The target is Csa5, a type I-A CRISPR-associated protein from Archaea.

Target sequence: MNPENIKSISEVLAVLIAERDEYTYVDKLGYAPSRDLAIYYLREALRDLHSLIRSGSIEKRGVKELLRRIRFDRVERGLREISEIRDRKELREVTSLISSNALSLSASLIRESQEKEKGEE

Starting minibinder sequence: MIARFAREYLESYGDFLEQAEEAVDSDDPELLEAMLKLAKAAFRQFKRFFRRFAKSEEDRKEFEKVLKRFEEVLKELEERLEEVKKREEKR

Backbone model:
């Protein structure tokens, strides 16, 4: 599994957490879902992200900057790689790492937005 | 054992804990609530990972340090959020 593709998938989840307080995808990945269920959750998250982008309602500057950098081609490639995982242990490691990276990144986005508003501006 | 994934997983949670620990001093209840929710989710997932992958005594010690940091930051976020909420109720 390409780590850059993992990172890109985590960025999708982090935007949803930071902008919409949406934790369910990260939480569900933490419960070690089957391959098909993991893909289903991640595709739902990607659909929600595209809906959020189309709405034009993204306010946090750090989120806007991250969205500009997300490599959606890598997200799609990562989903294909996940669909090819046969080893249950590897699947759990990949989904767990996607989840932990998303949590870490969303924490950074949330705090960065608050700090820019308070003082560095 | 997947030492590379374990190391990456620990680094990811270390980065998370730095963000959460910096947020403890905030006066913003929305930030504190968001960070507390994140910390609870991260803690639950970290405990699942710890139980499955920390097999040696050295790994257990490393993971236990992170576990204690989680317990402390969760307590601090909860106390700070309660403190900030009390000040808003008196206004």
């Amino acid at each position: 599994m390409n780590p850059e593709n993992i990172k890109s998938i985590s960025e999708v989840l982090a935007v949803l957490i930071a902008e919409r307080d949406e934790y369910t995808y990260v939480d569900k990945l933490g419960y070690a879902p089957s391959r098909d269920l993991a893909i289903y959750y991640l595709r739902e998250a990607l659909r929600d992200l595209h809906s959020l982008i189309r709405s034009g309602s993204i306010e946090k500057r750090g989120v806007k900057e991250l969205l500009r950098r997300i490599r959606f081609d890598r997200v799609e490639r990562g989903l294909r790689e996940i669909s090819e995982i046969r080893d249950r242990k590897e699947l759990r490691e990949v989904t767990s790492l996607i989840s932990s990276n998303a949590l870490s990144l969303s924490a950074s986005l949330i705090r960065e937005s608050q700090e820019k508003e308070k003082g560095e501006e | 054992m997947i030492a590379r994934f374990a190391r990456e997983y620990l680094e990811s949670y270390g980065d998370f804990l730095e963000q959460a620990e910096e947020a403890v001093d905030s006066d913003d209840p929305e930030l504190l609530e968001a960070m507390l929710k994140l910390a609870k989710a991260a803690f639950r997932q970290f405990k699942r990972f710890f139980r499955r992958f920390a097999k040696s005594e050295e790994d257990r010690k490393e993971f236990e340090k992170v576990l204690k940091r989680f317990e402390e930051v969760l307590k601090e976020l909860e106390e700070r959020l309660e403190e900030v909420k009390k000040r808003e109720e008196k206004r």

All structures and binding outcomes described here are computational predictions, and none has been measured.

The first mutant is p.Asp15Asn + p.Ala23Lys. Both positions lie in the binder's first helix, where Asp15 grazes the target's Ser104 and Ala23 grazes its Arg111. The pair is predicted to impair binding severely, and the starting design stays. No reliable bound arrangement emerges, so there are no new contacts to inspect. A lysine near Arg111 might be repelled, but its effect cannot be separated from that of the asparagine.

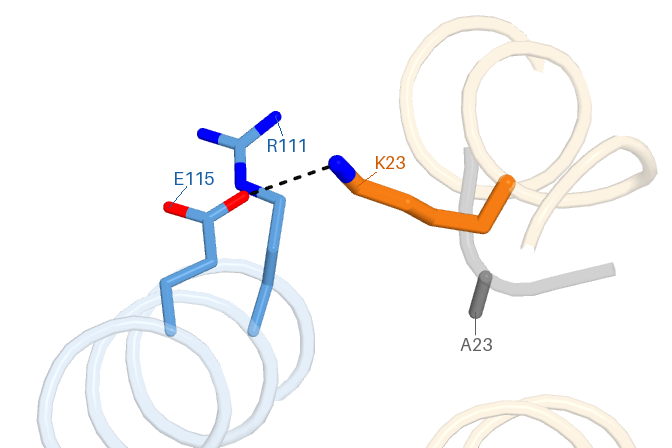
Binder substitution p.Ala23Lys beside target Arg111 and Glu115, with the old side chain gray, the new one orange and the target's residues blue. Dashes in these pictures mark polar contacts in a single prediction; some don't hold up in repeat predictions, and the text doesn't count them.

In the second helix, p.Ala41Lys replaces an alanine that only brushes target Leu103. Predicted binding is essentially unchanged, and the substitution is not kept. The lysine lies against target Tyr23 and forms a salt bridge with Asp27. Exposed salt bridges often bring little net gain, since both charges give up favorable contact with water, and that may apply here.

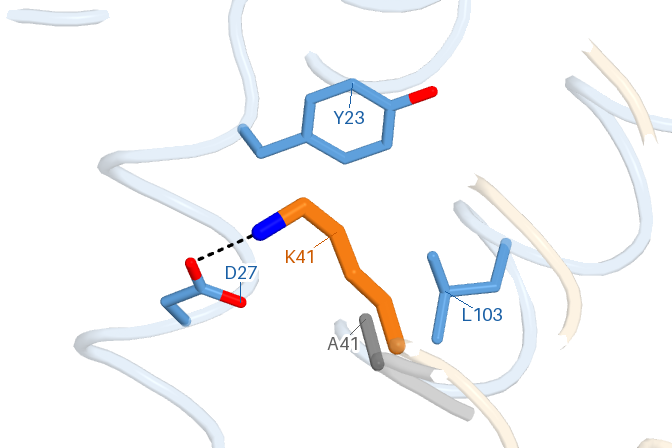
Binder p.Ala41Lys with target Tyr23, Asp27 and Leu103.

One turn along, p.Gln45Lys alters a glutamine that hydrogen-bonds to the backbone of target Val26 and rests against Gly30. The predicted effect is negative, so the starting design remains. Lysine keeps the backbone bond but leaves Gly30 for Val26, Ser99 and Leu103. Bringing a full charge into these partly hydrophobic surroundings may cost more than the contacts return.

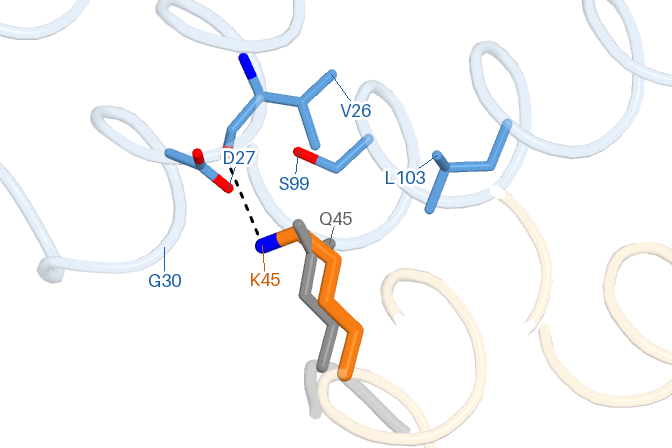
Binder p.Gln45Lys with target Val26, Asp27, Gly30, Ser99 and Leu103.

The mutant p.Ser12Ala removes a first-helix hydroxyl from a residue that hydrogen-bonds to target Ser100 and Asn101. The predicted effect is neutral, and serine stays. Alanine loses those bonds, still sits against Ser100 and makes a backbone hydrogen bond to Ser104. The hydroxyl thus appears dispensable, however well connected it looks.

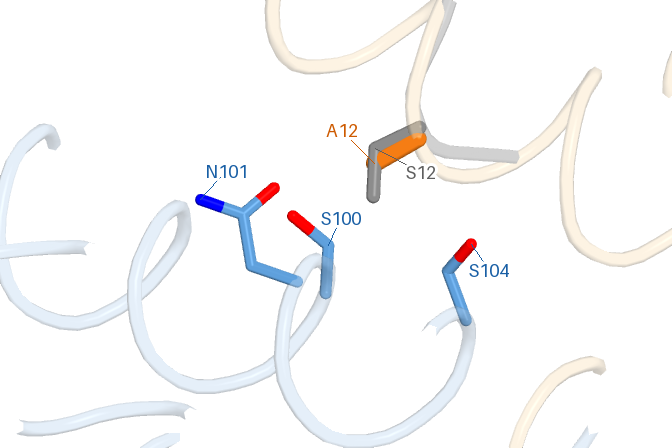
Binder p.Ser12Ala with target Ser100, Asn101 and Ser104.

Next comes p.Leu38Trp + p.Gln45Ser, both in the second helix. Leu38 nestles among target Ile17, Tyr23 and Ala107, while Gln45 reaches Val26 and Gly30. Together they are predicted to impair binding greatly and are dropped. The complex cannot be modelled with confidence. Tryptophan may be too large for the leucine's space, serine may be too short to reach Val26, or both may contribute.

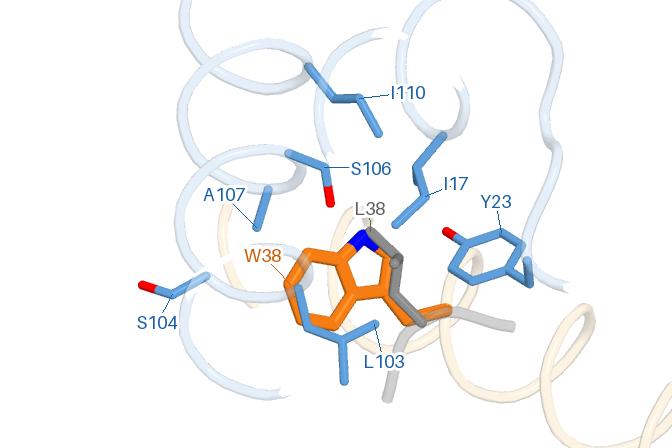
Binder p.Leu38Trp among target Ile17, Tyr23, Leu103, Ser106, Ala107 and Ile110.

With p.Ala23Thr, the binder changes a first-helix alanine that makes only glancing contact with target Arg111. This is predicted to improve binding, and the mutant becomes the best design so far. Threonine touches Arg111 just as lightly, so the contacts do not explain the gain. Binder Phe16 loses contact with target Leu103, but that also happens in the neutral p.Ser12Ala and the unfavorable p.Gln45Lys, making it a poor guide.

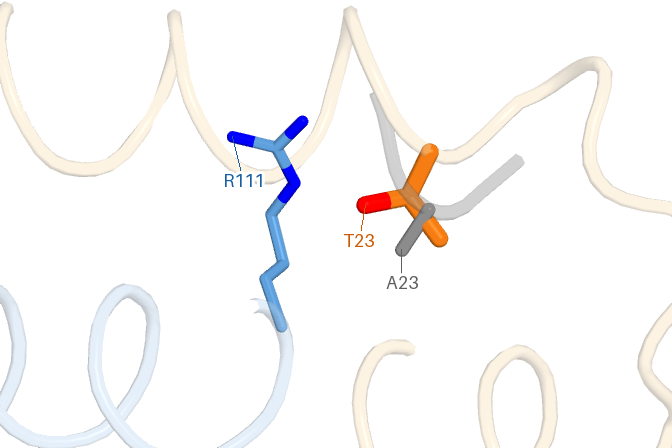
Binder p.Ala23Thr with target Arg111.

On this Thr23 background, p.Ser12Phe puts an aromatic ring in place of the serine bonded to target Ser100 and Asn101. It is predicted to impair binding and is set aside. The ring lies across Leu97, Ser100 and Asn101. Binder Tyr13 gains a hydrogen bond to target Ser100, and binder Gln19 switches its hydrogen bonding from Arg111 to Ser108. Since alanine was tolerated, the cost in this background may come from the rearrangement around the ring more than from the missing hydroxyl.

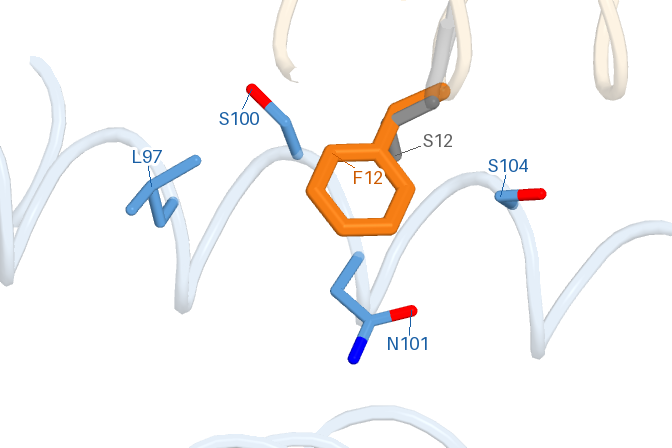
Binder p.Ser12Phe with target Leu97, Ser100, Asn101 and Ser104.

The mutant p.Phe5Leu + p.Gln45Leu changes both helices. Phe5 leans on target Glu93 and Leu97, and Gln45 now contacts Val26 and Leu103 while bonding to the Val26 backbone. The predicted effect is negative, and neither substitution is retained. Leu5 reaches only Glu93. Leu45 touches Val26, Asp27 and Gly30, but its side chain cannot hydrogen-bond. Reduced hydrophobic cover at one site or lost polarity at the other could account for the result.

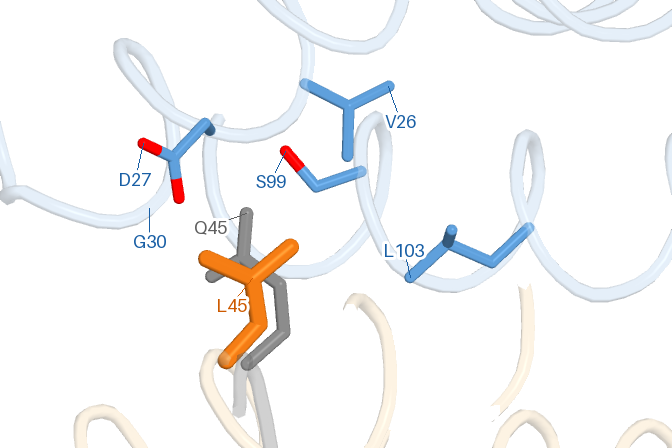
Binder p.Gln45Leu with target Val26, Asp27, Gly30, Ser99 and Leu103.

In p.Glu8Asp + p.Arg52Lys, each position keeps its charge. Glu8, in the first helix, skims target Leu97, and Arg52, in the second, lies against the similarly positive Arg92. Predicted binding hardly moves, leaving the best design so far in place. Asp8 settles against Leu97, while Lys52 still holds a positive charge near Arg92. The chemistry is much as before, which fits the outcome.

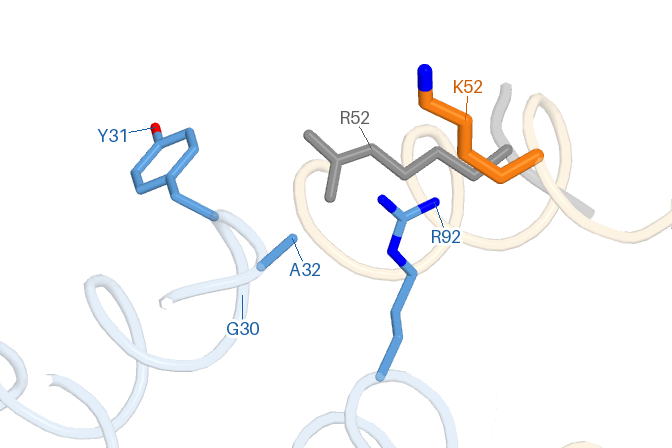
Binder p.Arg52Lys with target Gly30, Tyr31, Ala32 and Arg92.

The following mutant is p.Asp15Tyr + p.Glu22Trp + p.Leu31Asn. Asp15 lightly touches target Ser104, Glu22 forms a salt bridge with Arg111, and Leu31, early in the second helix, covers Ile110, Arg111 and Gln114. The predicted effect is strongly negative, and the set is discarded. Tyr15 meets Ser108, Trp22 lies against Arg111 without the charge pairing, and Asn31 makes only faint contacts around Ile110. Binder Asp28 also comes near the like-charged target Glu117. Weaker hydrophobic contact and poorer charge matching are plausible causes, though no substitution is isolated.

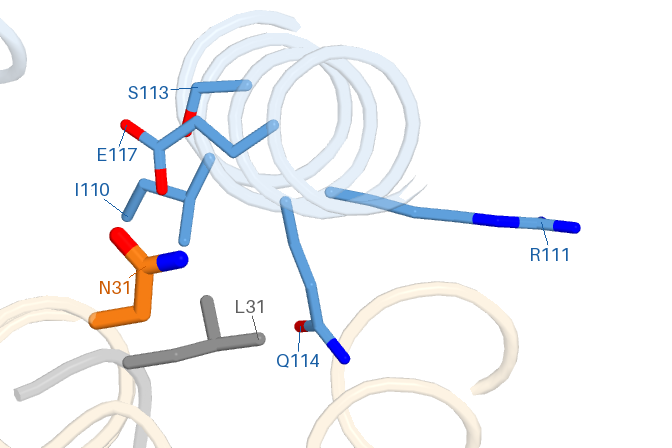
Binder p.Leu31Asn with target Ile110, Arg111, Ser113, Gln114 and Glu117.

In p.Phe5Leu + p.Glu8Trp + p.Met35Glu, the outgoing residues are Phe5 on target Glu93 and Leu97, Glu8 at the fringe of Leu97, and second-helix Met35 against Ala107 and Arg111. A large negative effect is predicted, so none is carried forward. The model gives no trustworthy placement of the binder. A charge beside Ala107 could be costly, as could redistributing bulk around Leu97.

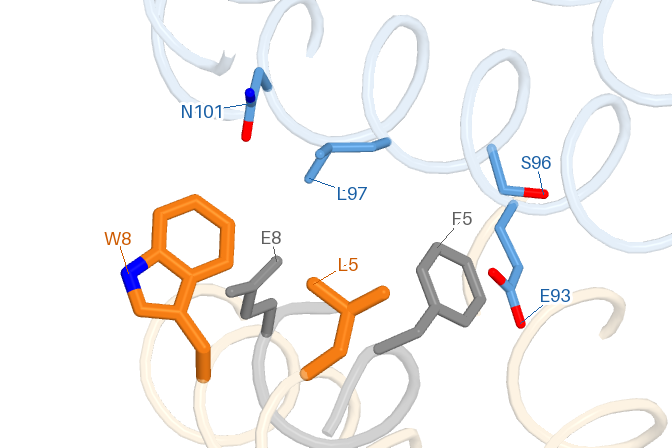
Binder p.Phe5Leu + p.Glu8Trp with target Glu93, Ser96, Leu97 and Asn101.

The mutant p.Ser12Gln + p.Phe16Trp + p.Gln19Phe enlarges successive turns of the first helix. Ser12 bonds to target Ser100 and Asn101, Phe16 covers Ser104 and Ala107, and Gln19 lies along Ala107 and Ser108 while bonding to Arg111. The combination is predicted to impair binding sharply and is not adopted. Its bound position is too uncertain to interpret. This target face is rich in small side chains that let a helix approach closely, so so much added bulk may hold the partners apart.

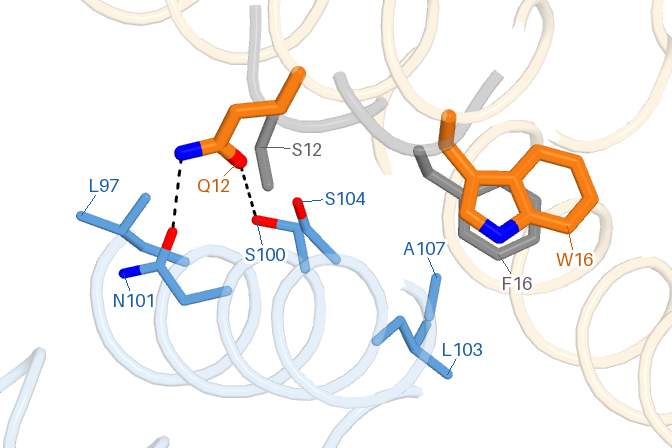
Binder p.Ser12Gln + p.Phe16Trp with target Leu97, Ser100, Asn101, Leu103, Ser104 and Ala107.

Next, p.Gln19Tyr + p.Ala34Val changes the glutamine bonded to target Arg111 and a second-helix alanine resting on Ile110. The predicted effect is negative, and the best design so far stands. Tyr19 still contacts Ala107, Ser108 and Arg111 but loses the hydrogen bond, while Val34 stays on Ile110. Binder Leu31 and Met35 also lose contact with Arg111. A looser hold on that arginine may be responsible, although either substitution could contribute.

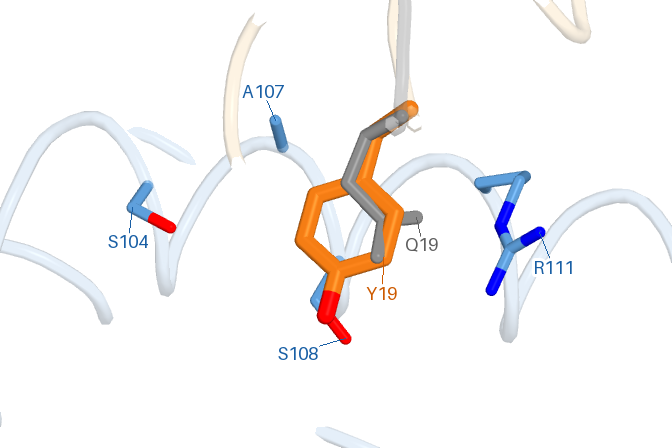
Binder p.Gln19Tyr with target Ser104, Ala107, Ser108 and Arg111.

In p.Met1Ser + p.Asp15His + p.Gln45His, the terminal Met1 has no lasting target contact, Asp15 grazes target Ser104, and Gln45 touches Val26 and Leu103 and bonds to the Val26 backbone. The set is predicted to improve binding, and all three join Thr23 in the best design so far. Ser1 remains free, His15 hydrogen-bonds to Ser104, and His45 lies against Val26 and Leu103 without the backbone bond. Histidine offers both a flat ring and polar nitrogens, which may suit these sites, but the credit cannot be divided. The gain comes despite loss of the salt bridge from binder Glu22 to target Arg111.

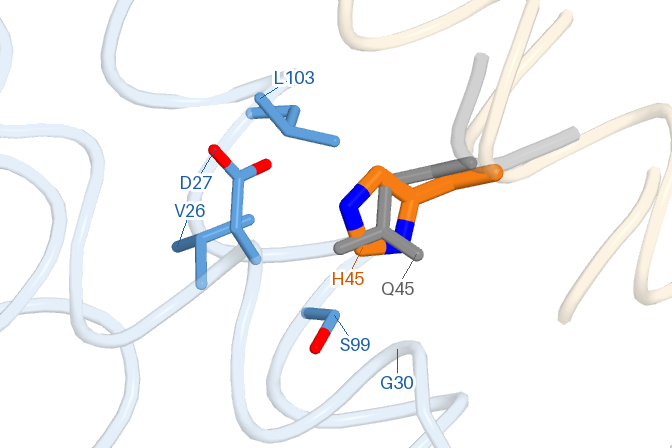
Binder p.Gln45His with target Val26, Asp27, Gly30, Ser99 and Leu103.

The mutant p.Phe5Lys + p.Lys37Leu + p.Ala41Met acts on Phe5, against target Glu93 and Leu97, on second-helix Lys37, which pairs with Asp21 and touches Tyr23, and on Ala41, now also against Tyr23. The predicted effect is heavily negative, and the mutant is dropped. Lys5 forms a salt bridge with Glu93 but leaves Leu97. Leu37 keeps only Tyr23, and Met41 spreads across Tyr23, Asp27 and Leu103. These gains apparently fail to offset the losses around Leu97 and Asp21, or the loosening of binder Tyr9 and Ser12 from the target.

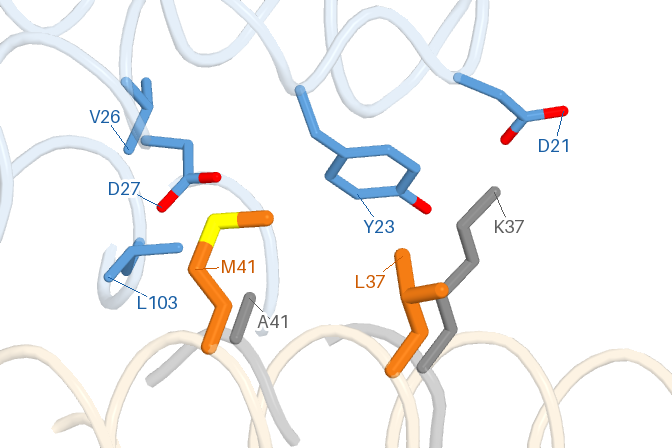
Binder p.Lys37Leu + p.Ala41Met with target Asp21, Tyr23, Val26, Asp27 and Leu103.

With p.Ile2Gln + p.Glu22Arg + p.Leu38Glu, the starting points are Ile2 against target Lys89, Glu22 against Arg111, and Leu38 among Tyr23, Leu103, Ser106 and Ala107. This is predicted to impair binding and is not kept. Gln2 hydrogen-bonds to Lys89, Arg22 makes a backbone bond to Arg111, and Glu38 bonds to Ser106 and the Ala107 backbone. New hydrogen bonds may not repay putting a carboxylate in a largely hydrophobic site, and Arg22 also brings a positive charge toward Arg111.

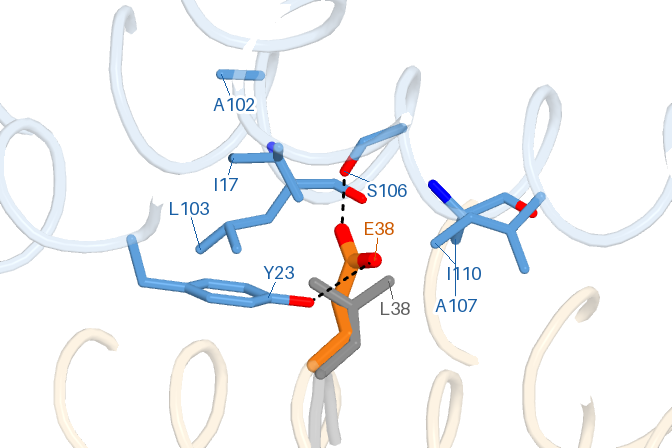
Binder p.Leu38Glu among target Ile17, Tyr23, Ala102, Leu103, Ser106, Ala107 and Ile110.

The second-helix mutant p.Leu31Tyr + p.Lys37Tyr + p.Leu38Val replaces Leu31 on target Ile110 and Gln114, Lys37 beside Asp21 and Tyr23, and Leu38 between Tyr23 and the Leu103 to Ala107 stretch. Predicted binding is greatly impaired, so the best design so far is unchanged. No dependable complex is obtained. Valine may underfill the leucine's site, while the tyrosines may crowd their neighbors.

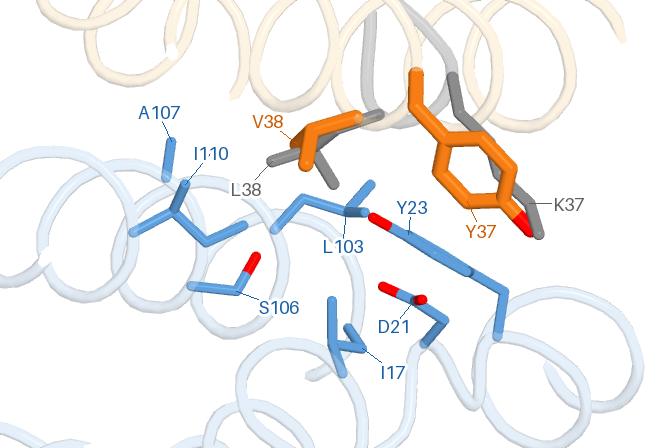
Binder p.Lys37Tyr + p.Leu38Val with target Ile17, Asp21, Tyr23, Leu103, Ser106, Ala107 and Ile110.

In p.Leu31Ile + p.Ala34Gln, both outgoing residues touch target Ile110, and Leu31 also reaches Gln114. The predicted effect is positive, and the pair enters the best design so far. Ile31 preserves the leucine's contacts. Gln34 stays on Ile110 while hydrogen-bonding to target Asp21, Lys60 and the Ala18 backbone. Binder Lys37 gives up its salt bridge with Asp21, but binder Glu22 regains the one with Arg111. Glutamine's reach and its ability to both donate and accept hydrogen bonds offer a plausible explanation, though it is not tested alone.

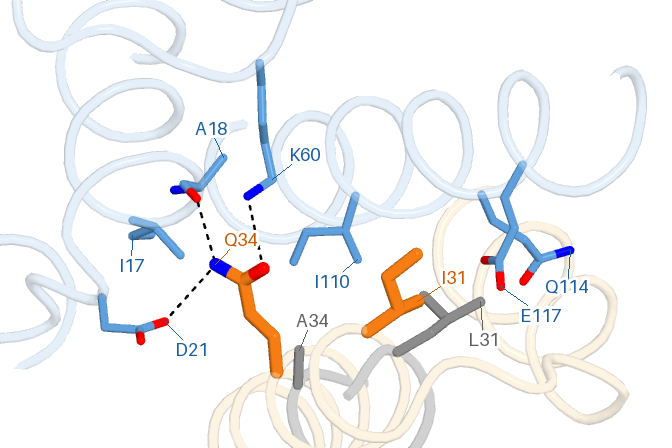
Binder p.Leu31Ile + p.Ala34Gln with target Ile17, Ala18, Asp21, Lys60, Ile110, Gln114 and Glu117.

The mutant p.Ser12Phe + p.Arg52Glu revisits Ser12, now bonded to target Ser100, Asn101 and Ser104, and reverses the charge of Arg52 near target Arg92. The predicted effect is neutral, and neither is retained. Phe12 lies against Ser100 and Asn101 and keeps the backbone bond to Ser104, while Glu52 scarcely reaches Arg92. Relief of charge repulsion might offset a cost from phenylalanine, or this background may simply accommodate the ring better.

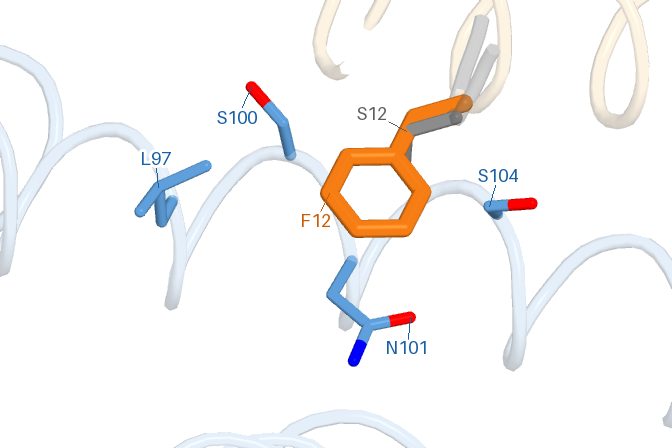
Binder p.Ser12Phe with target Leu97, Ser100, Asn101 and Ser104.

The best design overall carries p.Met1Ser + p.Asp15His + p.Ala23Thr + p.Leu31Ile + p.Ala34Gln + p.Gln45His. Its interface is modelled with confidence, and its predicted binding is far better than that of the starting design.

Final sequence: SIARFAREYLESYGHFLEQAEETVDSDDPEILEQMLKLAKAAFRHFKRFFRRFAKSEEDRKEFEKVLKRFEEVLKELEERLEEVKKREEKR

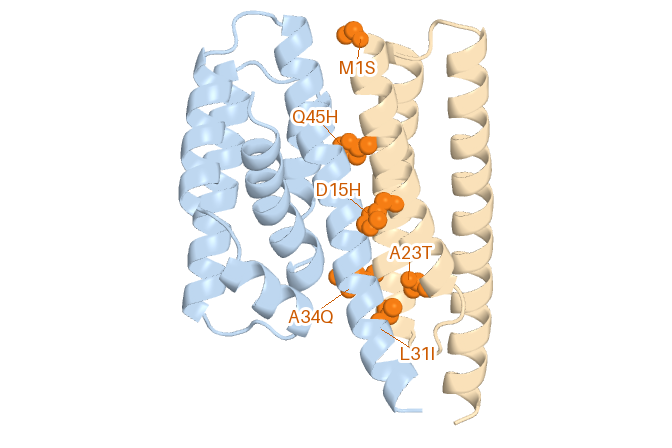
The whole final complex, with the target pale blue, the binder pale orange and the side chains that differ from the start shown as orange spheres.

The predictions favor a binder that keeps a hydrophobic center over target Tyr23, Leu103, Ala107 and Ile110, supplied by Phe16, Met35, Leu38 and an aliphatic residue at position 31. Near target Leu97, they favor keeping binder Phe5 alongside Tyr9. Every mutant that replaces Phe5 or Leu38 fares worse, though always with other substitutions present. Position 12 is most safely small, either serine or alanine.

Around that center, the predictions favor polar side chains that fit their neighbors: binder His15 toward target Ser104 and Ser108, Gln19 and Glu22 toward Arg111, Gln34 toward Ala18, Asp21 and Lys60, and His45 beside Val26, Asp27 and Leu103. Much of this support comes from combined substitutions, whereas Thr23 helps on its own for no visible reason. The predictions disfavor lysine at position 45, and mutants that put charges at positions 35 or 38 or enlarge several closely fitted residues at once. An added salt bridge or hydrogen bond does not by itself ensure better predicted binding.